# Mutating a minibinder against an archaeal methionine–tRNA ligase

An arginine begins a strongly basic stretch of loop in the target, a sequence from an archaeal methionine–tRNA ligase. Against this loop lay the fourth helix of a 94-residue minibinder. Nothing here was measured experimentally: structures and binding outcomes alike were computed.

Target sequence: MELYDVSEFWKFDMRVGKVIKAEKLKRTRKLIKLVVDFGKETRTIVTGIADQYNPKDLEGKKFIFVLNLKPKEFSGVKSEGMLIVAEEENGKVYLLPVPEEVPVGTKVW

Starting binder: MSLFSKVEEILKKEGPESREEALKLMEEFEKKIEKNEPTDKQRKKYKELLEELKSLDFNNKNEEMVDKVFIIFSDLEDLKEKVEKTAFRRKLNQ

A model of the two together, with the target as the first chain:
């Protein structure tokens, strides 16, 4: 098991975001496009969990996102971050909602 | 070039050329997947997607056919990522 200095962990910019809009992407089985409010900015983020969750399961809720990953394009949509979820080895996904009282944009570390 | 853009360009070509280029793109995915030691289940999934692609009529590119091509390649991208995660998980367990 390889161990890292905690300073390596601090390189990742993780923040609380509120999903203000979620929609299933056409011509995919699994992709959901999220518009996420981080307070100072909004971002489009794509996540691949539509086979287990409807967009309504995400809309209006707060989650943890990683913001400083290289952008990736999915089905013509640029994704500027990553939704943090728990995933079992068999592929089962659990959403990890943040309590409503946590302000959008709060740093997670 | 994004996967979406590659698929768009393939679908703009005449039927036989379009089919050949789609199959070439499938082979590129197979090579990337095989580099990461896919499970038998993952190899079976690749073969299912390949057979689905082969069953399509590239001479009749109606909306349904076009949608199916995009879905196949989106599922291939997902498969490649899952194979990569499985390989990474093995590394963590060493």
């Amino acid at each position: 098991m390889e161990l890292y200095d905690v300073s390596e962990f601090w390189k990742f910019d993780m923040r609380v975001g509120k999903v203000i809009k979620a929609e299933k992407l056409k011509r995919t089985r699994k992709l959901i496009k999220l518009v996420v409010d981080f307070g100072k900015e909004t971002r489009t983020i794509v996540t691949g969990i539509a086979d287990q969750y409807n967009p309504k399961d995400l809309e209006g809720k707060k989650f943890i996102f990683v913001l400083n990953l290289k952008p990736k394009e999915f089905s013509g949509v640029k994704s500027e971050g990553m939704l943090i979820v728990a995933e079992e080895e068999n592929g089962k996904v659990y959403l990890l909602p943040v309590p409503e009282e946590v302000p959008v944009g709060t740093k997670v570390w | 070039m994004s996967l979406f853009s590659k698929v768009e360009e393939i679908l703009k070509k005449e039927g036989p050329e379009s089919r050949e280029e789609a199959l070439k793109l499938m082979e590129e995915f197979e090579k990337k997947i095989e580099k990461n030691e896919p499970t038998d289940k993952q190899r079976k999934k690749y073969k299912e997607l390949l057979e689905e692609l082969k069953s399509l009529d590239f001479n009749n590119k109606n909306e349904e056919m076009v949608d199916k091509v995009f879905i196949i390649f989106s599922d291939l991208e997902d498969l490649k990522e899952k194979v990569e995660k499985t390989a990474f998980r093995r590394k963590l367990n060493q």

That arginine, target Arg27, initially met binder Asp67, Phe70 and Ile71, while binder carboxylates paired with target Arg29, Lys30 and Lys72. At each step, a script mutated the current lead, the best binder so far.

## Glu81→Asp

Under Glu81→Asp, predicted affinity hardly moved, and the starting design remained the current lead. Both side chains formed a salt bridge from helix 4 to target Lys72, suggesting that this pairing tolerated a shorter reach.

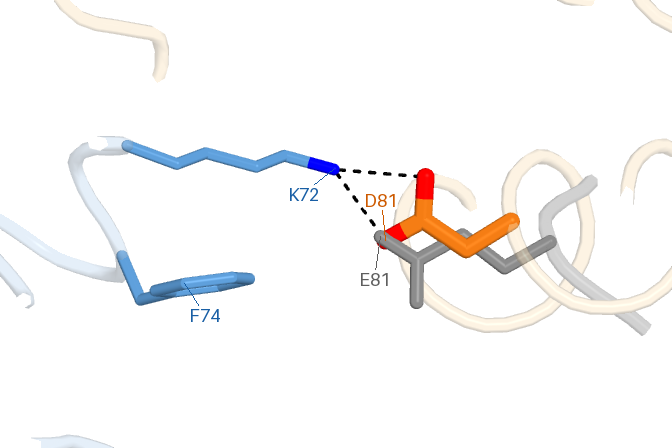
Glu81→Asp beside target Lys72 and Phe74, with the old side chain gray, the new one orange and target residues blue. Only one of the repeated predictions is pictured each time, with dashes for its possible hydrogen bonds; the text counts only contacts that most of the models share.

## Phe70→Arg + Glu77→Ile + Asp78→Thr + Lys85→His

Predicted binding by the Phe70→Arg + Glu77→Ile + Asp78→Thr + Lys85→His variant fell far behind that of the current lead. No reliable binding geometry emerged. Replacing the salt-bridge partners of target Lys30 and Glu87, or placing a positive charge beside target Arg27, may have contributed.

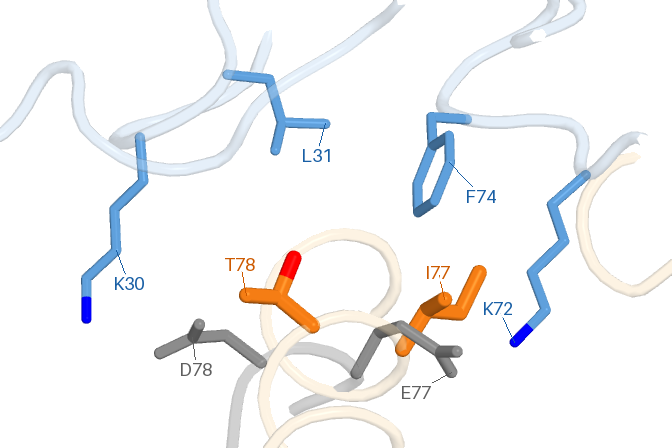
Glu77→Ile and Asp78→Thr with target Lys30, Leu31, Lys72 and Phe74.

## Phe4→Tyr + Lys13→Asp + Phe70→Tyr + Lys85→Ile

The Phe4→Tyr + Lys13→Asp + Phe70→Tyr + Lys85→Ile mutant looked neutral in the predictions and was not retained. Both tyrosines preserved the earlier aromatic packing, Tyr4 from helix 1 against target Ser75 and Gly76, and Tyr70 against target Arg27. Position 13 stayed off the interface. Contacts with target Glu87 and Glu89 disappeared, but so did a potential repulsion between binder Lys82 and target Lys30.

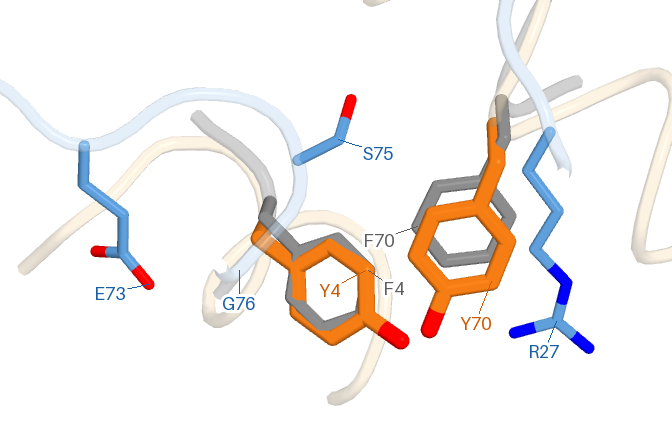
Phe4→Tyr and Phe70→Tyr with target Arg27, Glu73, Ser75 and Gly76.

## Phe70→Val

Under Phe70→Val, computed affinity moved downward, and phenylalanine was kept. Valine still touched target Arg27, but binder Ser74 lost contact with target Thr28. A flat ring probably covered the arginine better than a short, branched side chain.

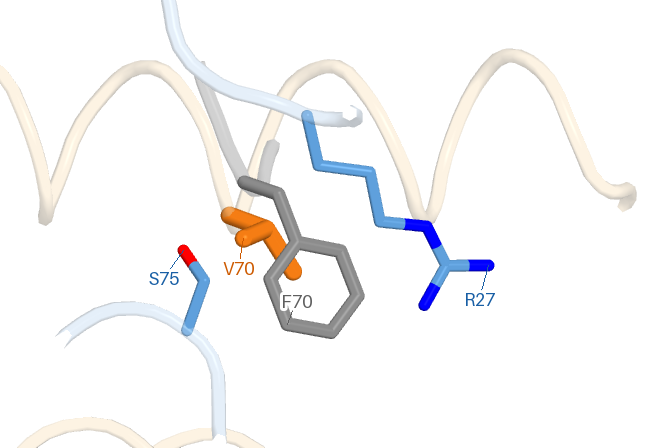
Phe70→Val with target Arg27 and Ser75.

## Val83→Ala

Modelled binding by the Val83→Ala variant surpassed that of the current lead, which it replaced. Neither residue at this helix 4 position contacted the target consistently, so the contacts did not explain the gain. Alanine's greater helix propensity may have helped.

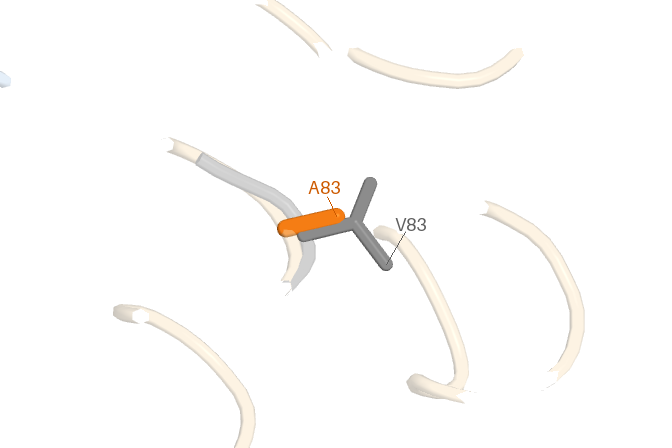
Val83→Ala, with no target residue near enough to draw.

## Phe4→Tyr + Lys61→Ala + Phe70→His + Glu81→Asp

The Phe4→Tyr + Lys61→Ala + Phe70→His + Glu81→Asp mutant looked like an improvement in predicted binding, and all four mutations were carried forward. Tyr4 kept its packing and this time hydrogen-bonded to target Arg27, which also gained a salt bridge from binder Glu8. His70 and Asp81 preserved their predecessors' contacts, while loop position 61 had no lasting ones. Richer polar contact around the arginine was a plausible cause, although no single mutation could be credited.

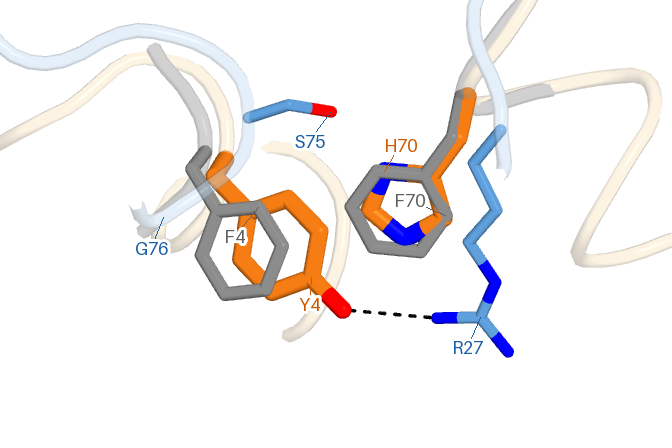
Phe4→Tyr and Phe70→His with target Arg27, Ser75 and Gly76.

## Val66→Trp + Glu77→Ile + Asp78→Ala + Arg89→Tyr

Under Val66→Trp + Glu77→Ile + Asp78→Ala + Arg89→Tyr, expected affinity dropped sharply, and the set was discarded. Salt bridges to target Lys72 and Lys30 vanished, as did packing against target Glu89. Ile77 reached target Phe74, but Trp66, like valine, only grazed target Arg27. The binder also shifted, breaking polar contacts made by its Ser2, Tyr4 and Glu8.

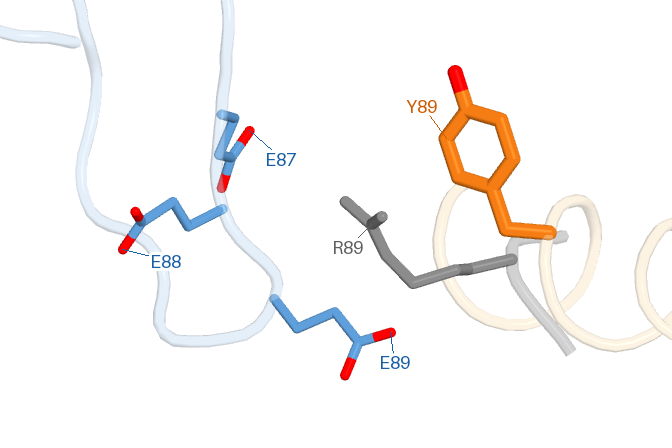
Arg89→Tyr with target Glu87, Glu88 and Glu89.

## Tyr4→Phe + Glu28→Lys + Asp81→Glu + Arg89→Phe

Predicted binding by the Tyr4→Phe + Glu28→Lys + Asp81→Glu + Arg89→Phe variant trailed that of the current lead. Lacking a hydroxyl, Phe4 lost the hydrogen bond to target Arg27, and Phe89 disengaged from target Glu89. Either loss could have mattered, whereas Glu81 kept its salt bridge and binder position 28 lay outside the interface.

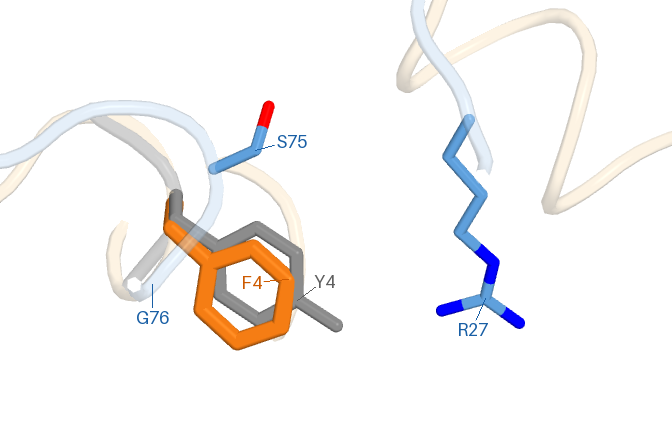
Tyr4→Phe with target Arg27, Ser75 and Gly76.

## Ile71→Val

The Ile71→Val mutant looked like an even trade computationally and was not adopted. The smaller side chain still lay against target Arg27 and Arg29. Added packing with target Thr28 and a main-chain hydrogen bond to target Arg27 brought no evident benefit.

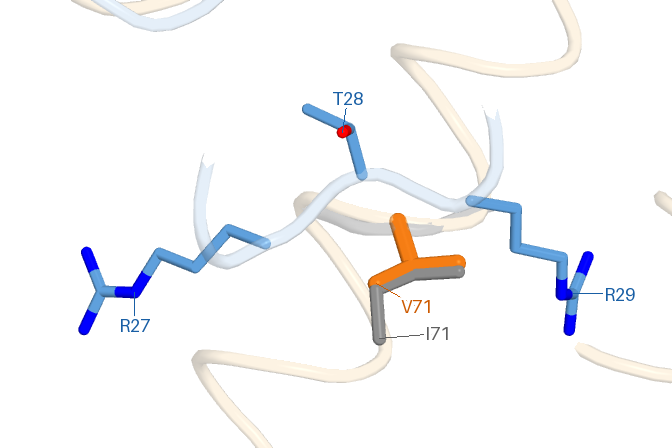
Ile71→Val with target Arg27, Thr28 and Arg29.

## Glu8→Asp

Under Glu8→Asp, modelled affinity stayed about level, leaving the current lead in place. The shorter acid in helix 1 scarcely reached target Arg27, so the lost salt bridge appeared dispensable, perhaps because binder Glu63 and Asp67 also paired with that arginine.

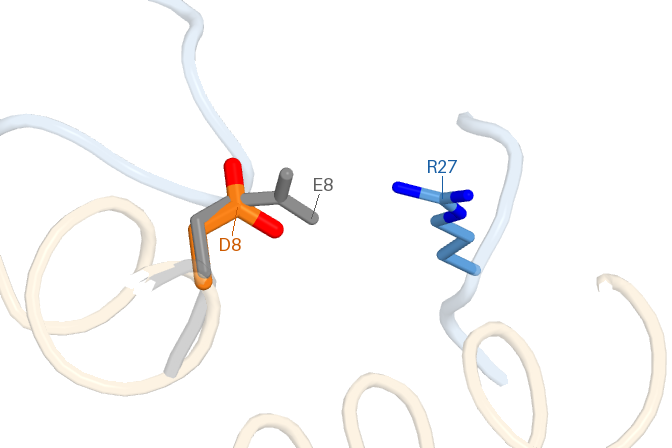
Glu8→Asp with target Arg27.

## Asp78→Met

Computed binding by the Asp78→Met variant resembled that of the current lead, and aspartate stayed. Methionine exchanged the salt bridge to target Lys30 for packing against target Lys30, Leu31 and Gly48. Nonpolar contact apparently compensated for the missing charge pair.

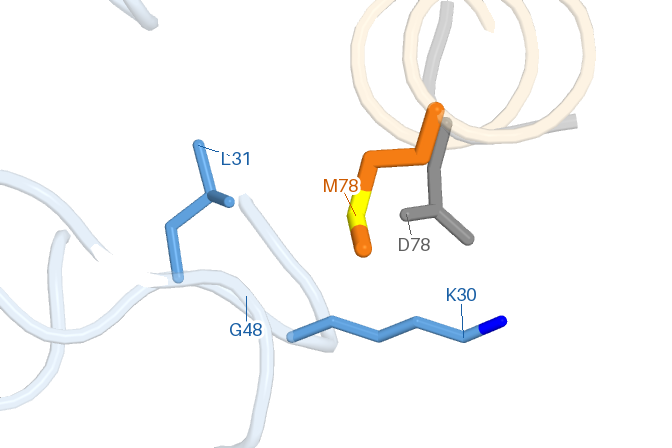
Asp78→Met with target Lys30, Leu31 and Gly48.

## His70→Asn + Ile71→Trp + Ser74→Leu + Arg89→Asn

Frankly, the His70→Asn + Ile71→Trp + Ser74→Leu + Arg89→Asn mutant looked like a major setback in the predictions and was rejected. It could not be placed on the target with confidence. Binder Ile71 and Ser74 had rested directly against the basic loop, so larger residues may have crowded it, though the four effects could not be separated.

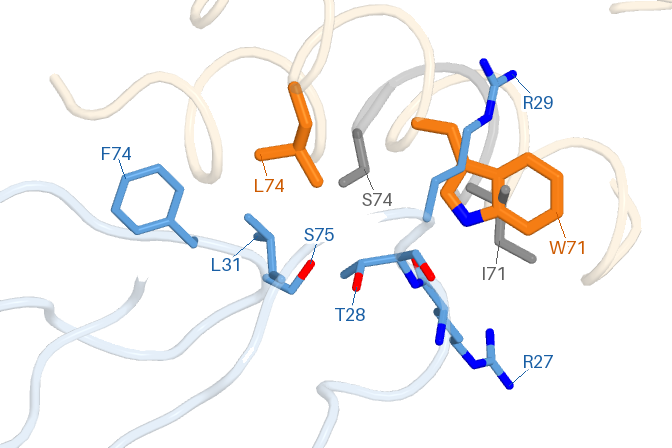
Ile71→Trp and Ser74→Leu with target Arg27, Thr28, Arg29 and nearby residues.

## Ile71→Leu

Under Ile71→Leu, predicted affinity fell steeply, and isoleucine was retained. The contacts offered no explanation: leucine still met target Arg27 and Arg29 and added target Thr28, while binder Lys45 no longer sat near the like charge of target Arg29. Since valine was tolerated, branching at the β-carbon may have mattered for fit.

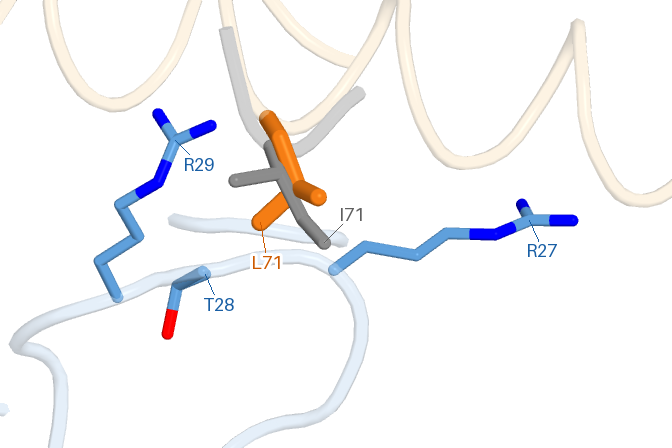
Ile71→Leu with target Arg27, Thr28 and Arg29.

## Tyr4→Ala

Expected binding by the Tyr4→Ala variant lagged behind that of the current lead. Alanine touched target Ser75 but lost both the packing against target Gly76 and the hydrogen bond to target Arg27. A methyl group was presumably too small to span these loops.

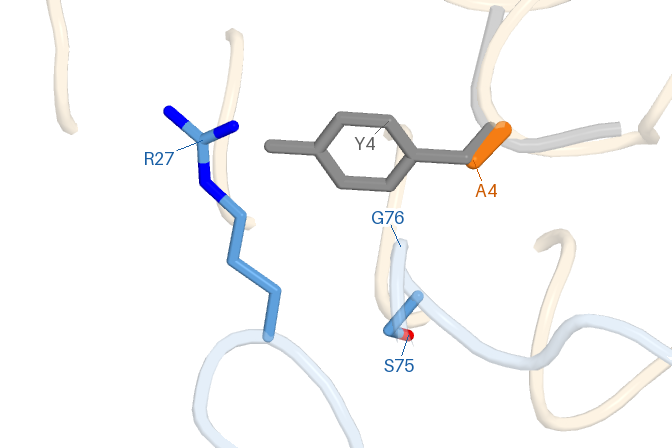
Tyr4→Ala with target Arg27, Ser75 and Gly76.

## Tyr4→Asp + Glu52→Pro + Glu63→Ala + Gln94→Asp

The Tyr4→Asp + Glu52→Pro + Glu63→Ala + Gln94→Asp mutant looked like a large loss in modelled binding and was set aside. Asp4 contacted only target Ser75, Pro52 and Ala63 gave up salt bridges to target Arg29 and Arg27, and Asp94 lost a backbone hydrogen bond to target Met1. A hydrogen bond to target Glu73 and packing with target Glu89 also disappeared. Proline may additionally have distorted helix 3.

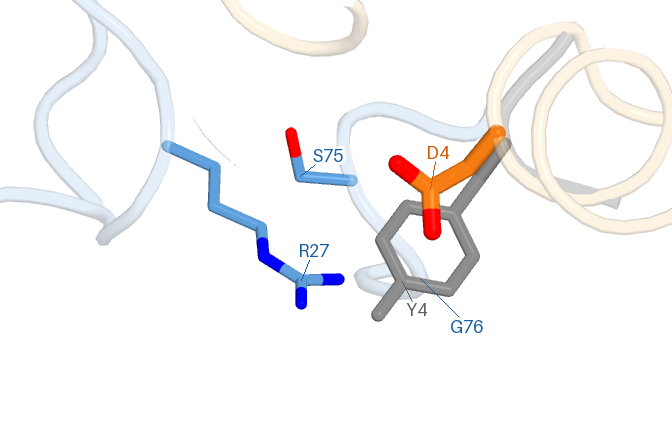
Tyr4→Asp with target Arg27, Ser75 and Gly76.

## Met1→Gln + Glu20→Lys + His70→Phe + Ile71→Thr

Under Met1→Gln + Glu20→Lys + His70→Phe + Ile71→Thr, computed affinity was essentially unchanged, and the current lead stood. Binder positions 1 and 20 made no persistent contact, and Phe70 kept a ring against target Arg27. The β-branched Thr71 hydrogen-bonded to that arginine's backbone and lay against target Thr28 and Arg29, while binder Glu8 lost its salt bridge.

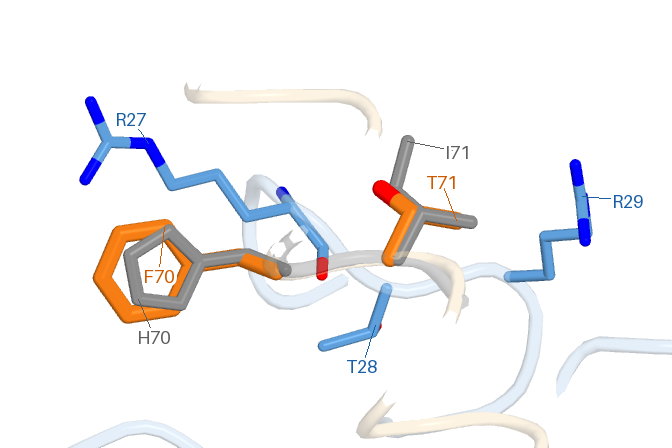
Ile71→Thr and His70→Phe with target Arg27, Thr28 and Arg29.

## Phe4→Tyr + Lys61→Ala + Phe70→His + Glu81→Asp + Val83→Ala

The best design overall carried these five mutations. It had a confidently modelled interface and was predicted to bind far better than the starting design.

Final binder: MSLYSKVEEILKKEGPESREEALKLMEEFEKKIEKNEPTDKQRKKYKELLEELKSLDFNNANEEMVDKVHIIFSDLEDLKDKAEKTAFRRKLNQ

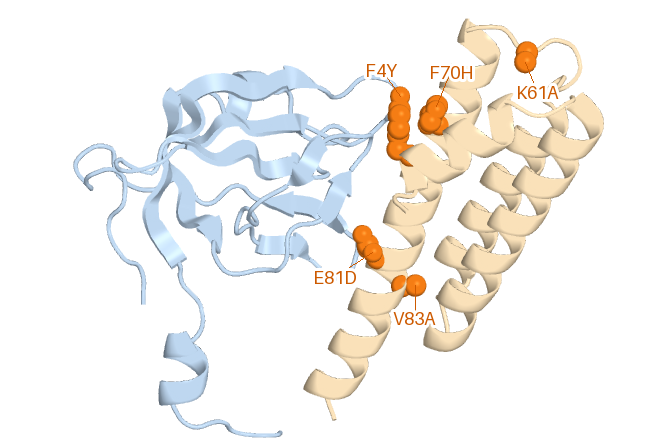
The final complex, with the target pale blue, the binder pale orange and side chains differing from the start as orange spheres.

The predictions favored a binder that surrounded target Arg27 and its loop with rings, close packing and acids. Binder position 4 suited an aromatic residue, with tyrosine offering an extra hydrogen bond, and position 70 suited a ring such as histidine or phenylalanine. Position 71 appeared to prefer β-branching, beside a small Ser74. Binder Glu63 and Asp67 paired with target Arg27, binder Glu52 and Asp75 with target Arg29, and binder Glu77 and Asp81 with target Lys72, although none of these charges was removed alone. Either acid served at positions 8 and 81, methionine could replace Asp78, and alanine was preferred to valine at position 83.

The predictions disfavored alanine at position 4, valine at 70 and especially leucine at 71, along with combinations that removed several salt bridges or placed bulky side chains at positions 71 and 74.